# Fitting a minibinder to a glycosyltransferase-like domain

The target is a glycosyltransferase 2-like domain-containing protein, and the sequence used here may be a single domain of it. The binding site combines β-strands with neighboring helices and loops. Nothing here was measured in an experiment: the structures and the effects on binding are all computational predictions.

Target sequence: MPVISVIVPVYNVEKYLERCLDSIINQTLKNVEIICVNDGSTDNSINILKEYSSQIIIVNKENGGLSDARNKGLDYASAPYIAFVDSDDWIEETAFEEAYSAIEKYKTDFVCFGSQKVYEDGKTEI

Starting minibinder, 64 residues long: RRLVLHLEIAARLREESTDPNATGRVTPEFDDRGTLTLTFGDVVFSFDMNDDDDGVVRYFLIRV

This is the structural model for those sequences.
């Protein structure tokens, strides 16, 4: 049974979608369900989603915008934890594990993490 | 490359609720502007997912 339901709204993101999905599949926290909400895409996005059909849940809907797609994905979420990942983005390998650990450690219902670059000499840009 | 994750925001809706009848799940919902709202009993927490123009990529997790 999944620990996290990951909702991914998809609208005309054929250039970025594989990178996004791969970043979720390759998380160190493994017990996730991936719910991709296809918000009426007209590009190759639907065919890319079909290539991942053994690893994701595909929900097709008429175009309604980003928030509508996210809310639609919530109807399909079955896990005790919910995450949202935009389909034109990707997440660091440990993102879900770190967020899950923080909720358990600090006894919260919501956490938000920021990610920043670390250059090879240890300095940060921010 | 994004290598470092820092906890920026946390919310404790169940702990903050004063409604003795509040039970069940934290309820997430997005409005038309992209604001995430979490509700549990008398507690409402709002988070604006679209406010990340500072170059920091943000991740969040909700315990429902």
């Amino acid at each position: 049974m999944p620990v996290i339901s990951v909702i991914v709204p998809v609208y005309n993101v054929e250039k970025y979608l594989e990178r996004c999905l791969d970043s979720i599949i390759n998380q160190t926290l493994k017990n996730v369900e991936i719910i991709c909400v296809n918000d009426g895409s007209t590009d190759n996005s639907i065919n890319i989603l079909k290539e991942y059909s053994s690893q994701i849940i595909i929900v097709n809907k008429e175009n309604g915008g980003l928030s509508d797609a996210r809310n639609k994905g919530l109807d399909y979420a079955s896990a005790p934890y919910i995450a949202f990942v935009d389909s034109d983005d990707w997440i660091e390998e440990t993102a879900f594990e770190e967020a899950y650990s923080a909720i358990e450690k600090y006894k919260t219902d919501f956490v938000c993490f920021g990610s920043q670059k670390v250059y090879e000499d240890g300095k940060t840009e921010i | 490359r994004r290598l470092v994750l820092h906890l920026e925001i946390a919310a404790r809706l169940r702990e903050e609720s004063t409604d003795p009848n509040a039970t069940g799940r934290v309820t997430p919902e997005f409005d038309d502007r992209g604001t995430l709202t979490l509700t549990f009993g008398d507690v409402v927490f709002s988070f604006d997912m679209n406010d990340d123009d500072d170059g920091v990529v943000r991740y969040f997790l909700i315990r429902v």

A script makes each variant from the best design so far, the incumbent. Mutations are always in the binder, and the partners a binder residue touches are always in the target.

## The helix around Ser67

The first mutation is F30E. On the binder's second strand, Phe30 rests against the target's Ser67, Arg70 and Phe84, and its backbone hydrogen-bonds to Asn71. Predicted affinity falls sharply. Glu30 keeps none of these contacts and sits near Asp68, so lost packing and repulsion between negative charges probably both contribute.

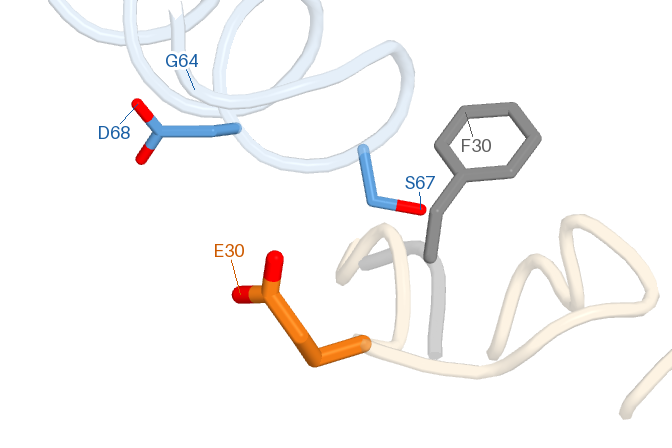
F30E near target Ser67 and Asp68, with the old binder overlaid on the new pose, the old side chain gray, the new one orange and target residues blue. These views use one predicted model apiece and draw its polar contacts as dashes; a bond that most other predictions lack is treated as absent in the text.

Next door, E29R reverses the charge of Glu29, which only grazes Asn71. Computed binding is essentially unchanged. Arg29 makes fuller contact with Asn71, while binder Leu5 loses Phe113, and the starting design remains the incumbent.

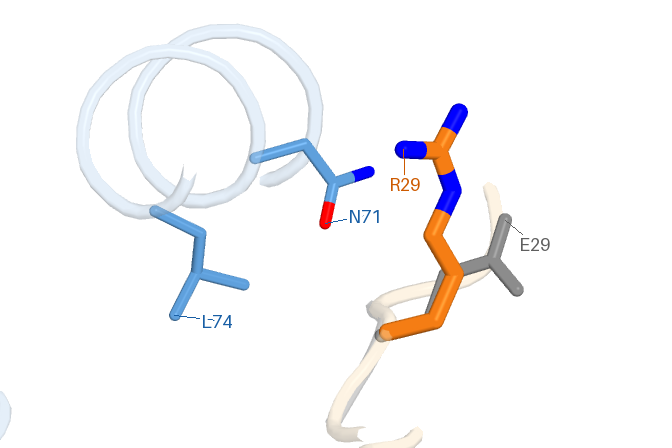
E29R beside target Asn71 and Leu74.

## Around Asp109 and Phe110

L7I, R14K and D31Y come together. Leu7 lies against Tyr106, the loop residue Arg14 forms a salt bridge with Asp109, and the backbone of Asp31 bonds to Ser67. The variant ranks far lower. Ile7 shifts to Ala102 and Val111, and Tyr31 hardly reaches Ser67. Lys14 keeps its positive charge but loses the salt bridge, as does the binder's unmutated Arg63. Weaker charge pairing with Asp109 is a plausible cause, though no mutation is isolated.

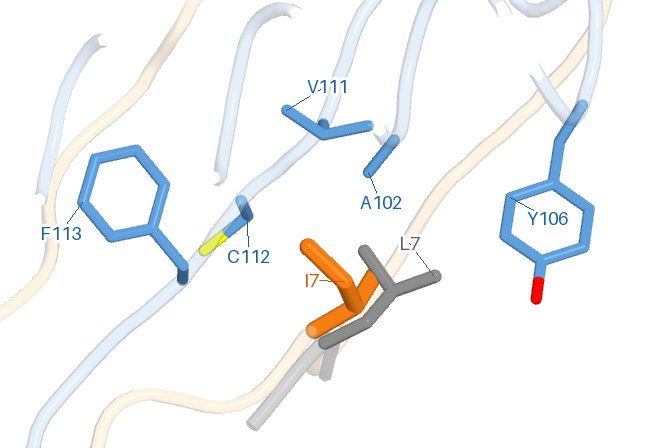
L7I among target Ala102, Tyr106 and Val111.

Another variant combines A11Y, R12T and M49S. Ala11 pairs its backbone with Asp109 and touches Phe110. Arg12 bonds to the backbone of Tyr106 and lies along Lys107 and Thr108, while Met49 skims Arg70 and Phe84. The result is a predicted loss. Tyr11 adds a backbone bond to Phe110, but Thr12 offers only a bond to the Lys107 backbone, and Ser49 has no steady partner. Binder Phe60 also leaves Phe110, so lost packing may outweigh the additions.

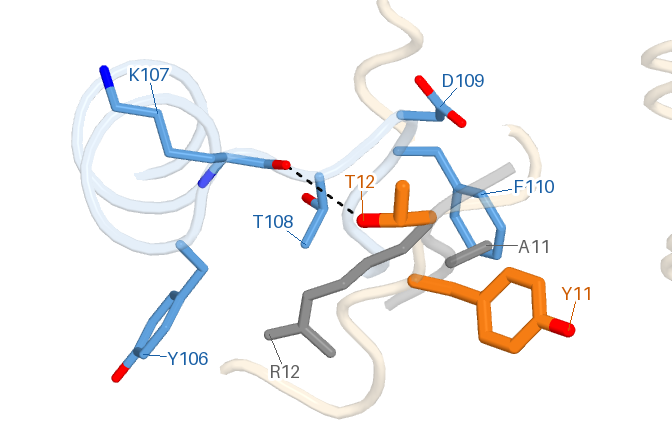
R12T and A11Y along target Tyr106 through Phe110.

R14Q, F60N and R63Y alter both arginines that bridge to Asp109, along with Phe60, which covers Phe110 and Cys112 from the binder's fifth strand. Computed binding goes down steeply. Gln14 still hydrogen-bonds to Asp109, and Tyr63 touches Pro80, Tyr81 and Asp109, but neither can form a salt bridge. Asn60 makes only glancing contacts. The missing charges, the missing ring or both could be responsible.

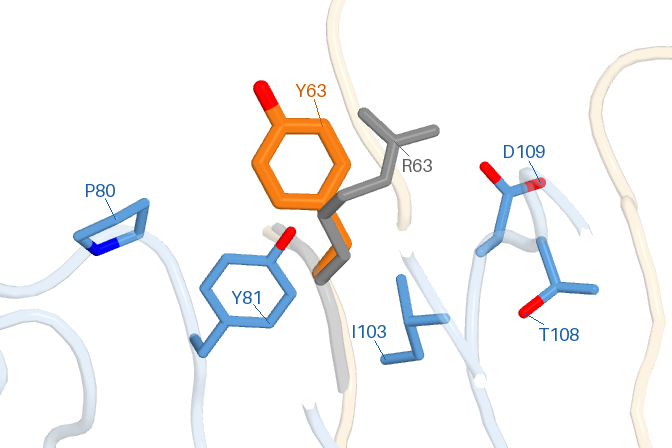
R63Y with target Pro80, Tyr81 and Asp109.

R2Y, E8M and F30Y span the first and second strands. Arg2 brushes Glu92, Ser115 and Gln116, Glu8 has no consistent contact, and Phe30 sits against Ser67, Arg70 and Phe84. This variant ranks lower. Yet Tyr2 reaches Val118, Met8 pairs with Cys112 and packs along the strand to Gly114, and Tyr30 keeps the partners of Phe30. Binder Tyr59 loses Ile91, but the contacts offer no clear explanation.

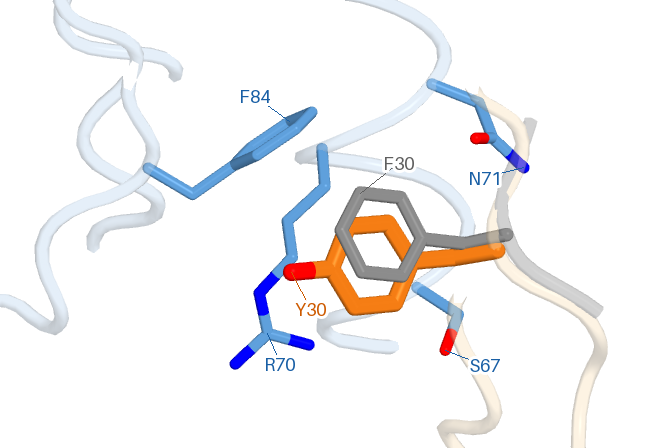
F30Y against target Ser67, Arg70, Asn71 and Phe84.

Next come E29P, F60Y and R63Q. Glu29 lies at the edge of Asn71, Phe60 covers Phe110 and Cys112, and Arg63 bridges to Asp109. The predicted loss is large, and the binder cannot be placed reliably enough to read new contacts. Proline, which lacks a backbone NH, may disturb the second strand, and glutamine removes a charge, but these explanations are conjecture.

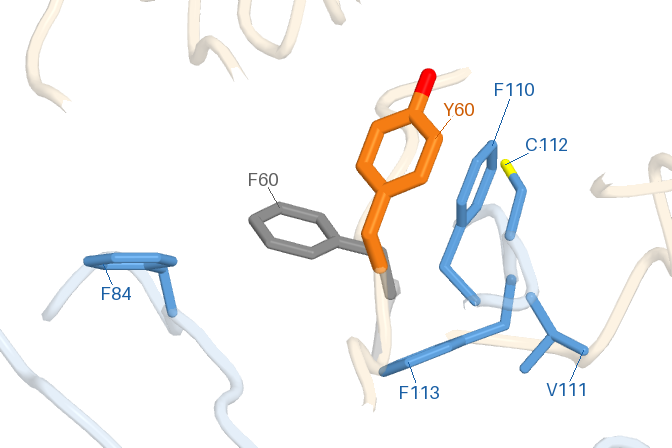
F60Y with target Phe84, Phe110 and Cys112.

## The paired strands and their flanks

E29R returns alongside F45Y and Y59L. Glu29 grazes Asn71, Phe45 on the fourth strand touches Phe110, and Tyr59 leans on Ile91 while pairing its backbone with Phe113. Predicted affinity rises, and this variant becomes the incumbent. Arg29 meets Asn71, Tyr45 stays on Phe110, and Leu59 keeps the pairing while settling against Ala95 and Phe96. Binder Arg2 also gains a backbone bond to Val118. Leucine may suit that nonpolar helix face better. Since E29R alone was neutral, the gain probably involves F45Y or Y59L, but their effects cannot be separated.

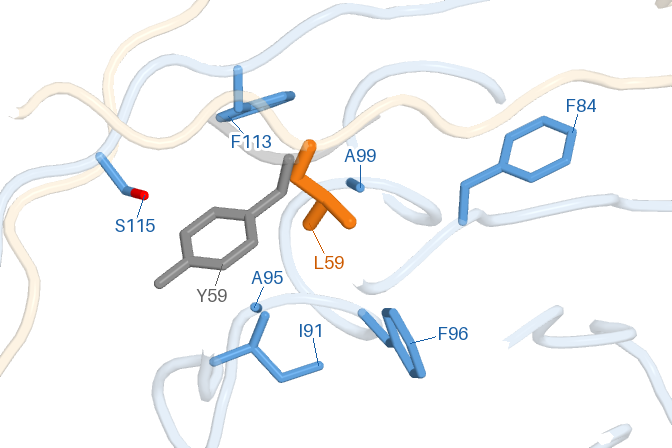
Y59L among target Ile91, Ala95, Phe96 and Phe113.

R1E, E8M and I9Y are added to that design. In it, Arg1 touches Trp90 and Tyr119, and Glu8 and Ile9 both pair with the backbone of Cys112, with Ile9 also against Phe110. Computed binding goes up, so all three mutations are carried forward. Glu1 forms a salt bridge with Lys117, Met8 adds packing against Cys112, and Tyr9 retains the contacts of Ile9. Charge pairing and closer strand packing are both plausible contributors, although E8M also appeared in an earlier predicted loss.

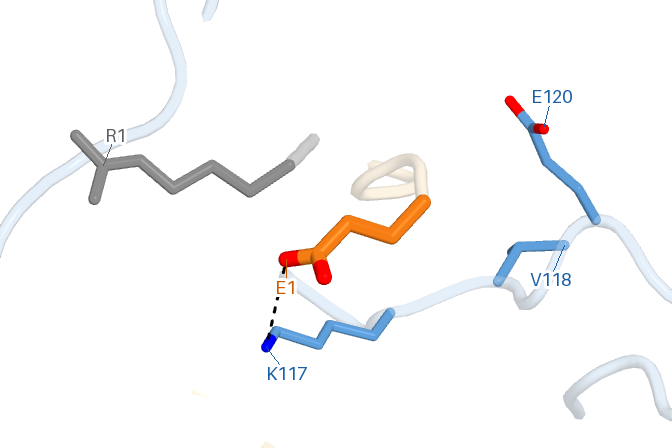
R1E near target Lys117, Val118 and Glu120, with the old binder overlaid on the new pose.

R29E restores the original residue where Arg29 rests on Asn71. The ranking holds about level, and the incumbent keeps its arginine. Glu29 only skims Asn71 and Leu74, which again suggests that this contact contributes little.

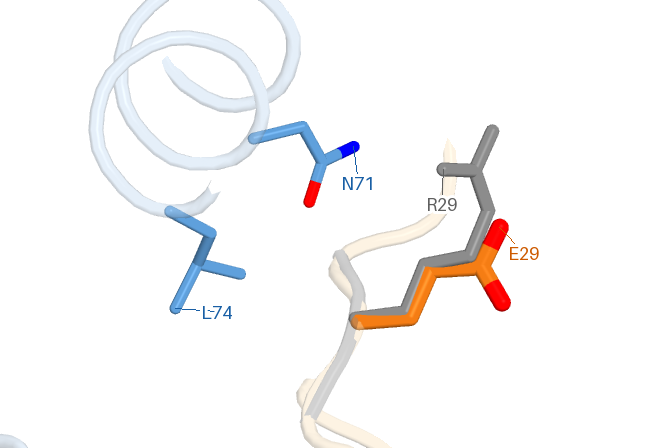
R29E beside target Asn71 and Leu74.

R29Q, D32E and L38Y change Arg29 at Asn71, Asp32 at the fringe of Ser67, and Leu38, which meets Phe110 from the third strand. Predicted affinity falls a long way. Gln29 and Glu32 make only faint contacts, and Tyr38 remains on Phe110. Elsewhere, binder Ala10, Arg12 and Leu13 lose their contacts with Val111, Lys107 and Phe110, respectively. The bulkier tyrosine may crowd this region, though the other mutations cannot be cleared.

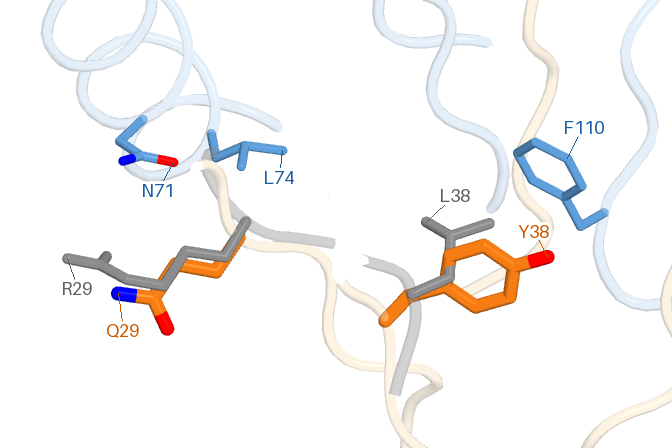
R29Q and L38Y with target Asn71, Leu74 and Phe110.

E1L, M8F and M49E replace Glu1, bridged to Lys117; Met8, lying along Cys112 to Gly114; and Met49, just within reach of Arg70. There is no clear predicted gain or loss, and none is kept. Leu1 touches Lys117 and Tyr119, Phe8 loses Phe113, and Glu49 forms a salt bridge with Arg70. The new charge pair may offset the one removed.

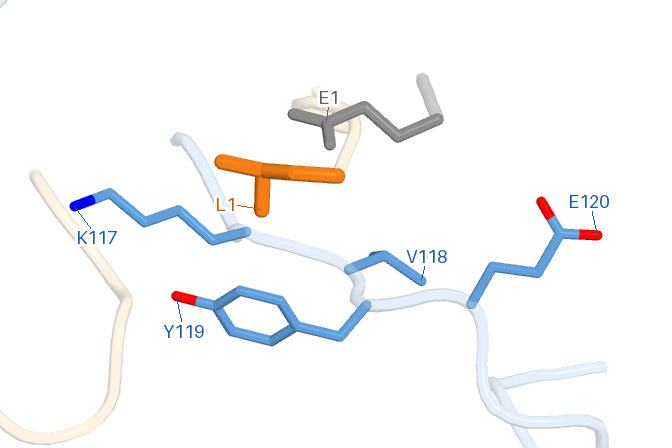
E1L beside target Lys117 and Tyr119.

L61I changes only side-chain shape. Leu61 nestles among the target's Ile4, Tyr81, Ala99 and Tyr100, its backbone paired with Val111. Computed binding goes down. Ile61 keeps the pairing but trades Ile4 and Tyr100 for Phe96 and Ile103. Isoleucine branches closer to the backbone than leucine does, and apparently fits this hydrophobic pocket less well.

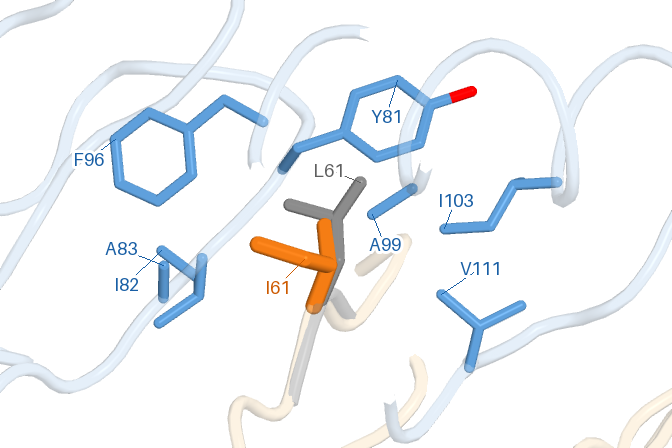
L61I among target Tyr81, Phe96, Ala99 and Ile103.

## The Trp90 loop and neighboring strand

L3R changes a first-strand leucine that touches Trp90, Glu92 and Lys117. The variant ranks higher and takes over as incumbent. Arg3 keeps those partners and adds a salt bridge with Asp89, a hydrogen bond to the Trp90 backbone and contact with Gln116. Arginine likely suits this acidic loop because its long stem preserves the packing while its charged tip reaches polar groups.

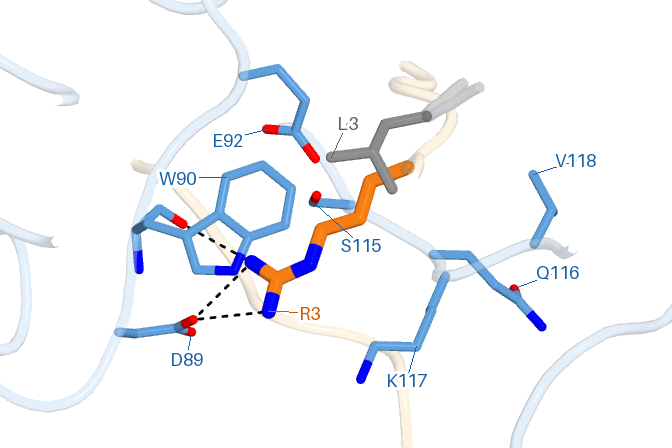
L3R with target Asp89, Trp90, Glu92, Gln116 and Lys117.

H6Y, G34D and V57T follow. His6 and Val57 pair with the backbones of Gly114 and Ser115, respectively, and Gly34 scarcely meets Ser67. Predicted affinity stays about the same, leaving the incumbent in place. Both pairings survive, and Asp34 hydrogen-bonds to Ser67. Positions 6 and 57 may tolerate these swaps because they act mainly through the backbone.

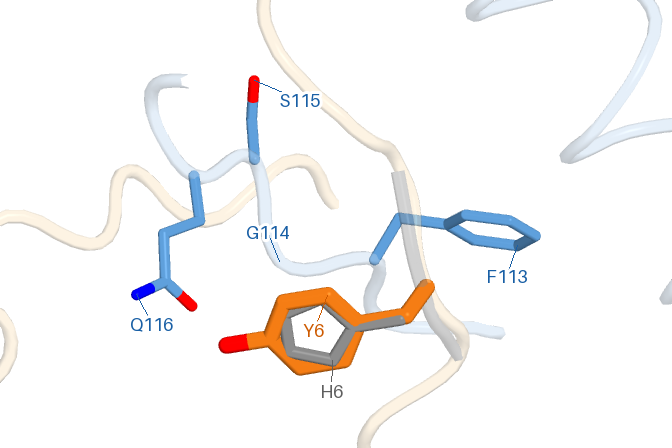
H6Y along target Phe113 through Gln116.

D54F puts an aromatic ring in a binder loop where Asp54 rests against Ile126. Computed binding shows no real change, and the mutation is dropped. Phe54 merely brushes Glu125, so it seems to find no surface to bury itself against.

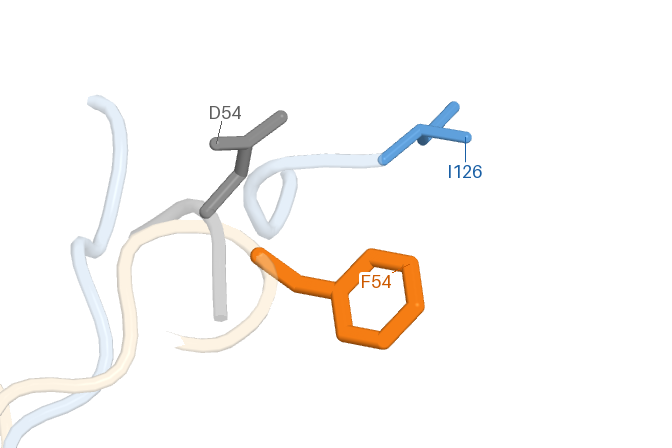
D54F near target Ile126.

L59M replaces the leucine lying on Ala95 and Phe96. The variant ranks level with the incumbent, which stays. Met59 has the same partners and the same backbone pairing with Phe113, suggesting that either nonpolar chain fits.

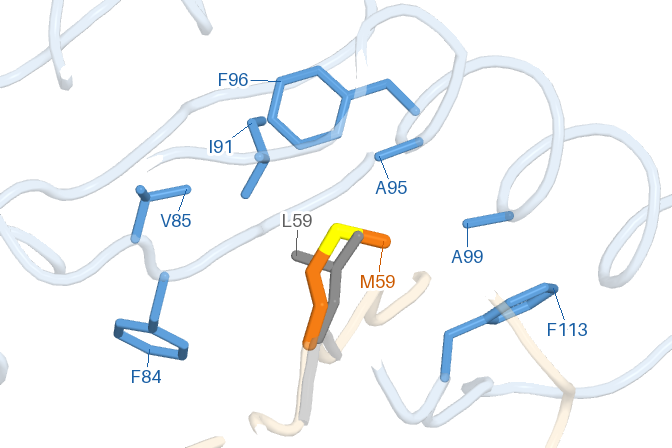
L59M among target Ala95, Phe96 and Phe113.

## The whole interface

The best design is the incumbent established by L3R. It carries R1E, L3R, E8M, I9Y, E29R, F45Y and Y59L, ranks far higher than the start, and has a confidently predicted interface.

Final sequence: ERRVLHLMYAARLREESTDPNATGRVTPRFDDRGTLTLTFGDVVYSFDMNDDDDGVVRLFLIRV

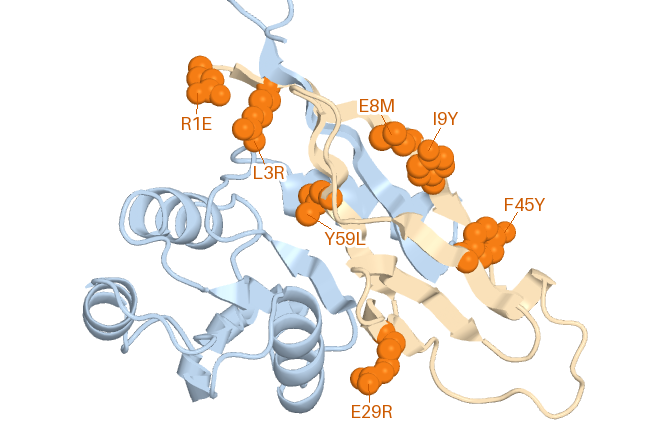
The final complex, with the target pale blue, the binder pale orange and side chains that differ from the start as orange spheres.

The predictions favor a binder whose first and fifth strands pair with the target backbone between Asp109 and Val118, with hydrophobic side chains filling in around them. They prefer phenylalanine at binder position 30, leucine at 61, and leucine or methionine at 59. The target's Phe110 is surrounded by binder Tyr9, Leu38, Tyr45, Phe47, Phe60 and Ile62.

They also favor complementary charges. The clearest case is binder Arg3, which reaches the target's Asp89. Binder Arg14 and Arg63 at Asp109, and Arg12 along the adjacent target loop, look worth keeping, though that evidence comes from combined mutations. Binder Glu1 pairs with Lys117 but may be replaceable, and positions 6, 29, 54 and 57 tolerate some change.

The modelled results argue against an acid at binder position 30, near the target's Asp68, and against isoleucine at 61. More tentatively, they discourage extra bulk at 38 and a small polar residue at 60. Against this target, predicted affinity seems to depend less on adding contacts than on matching shape and charge while preserving the packing already there.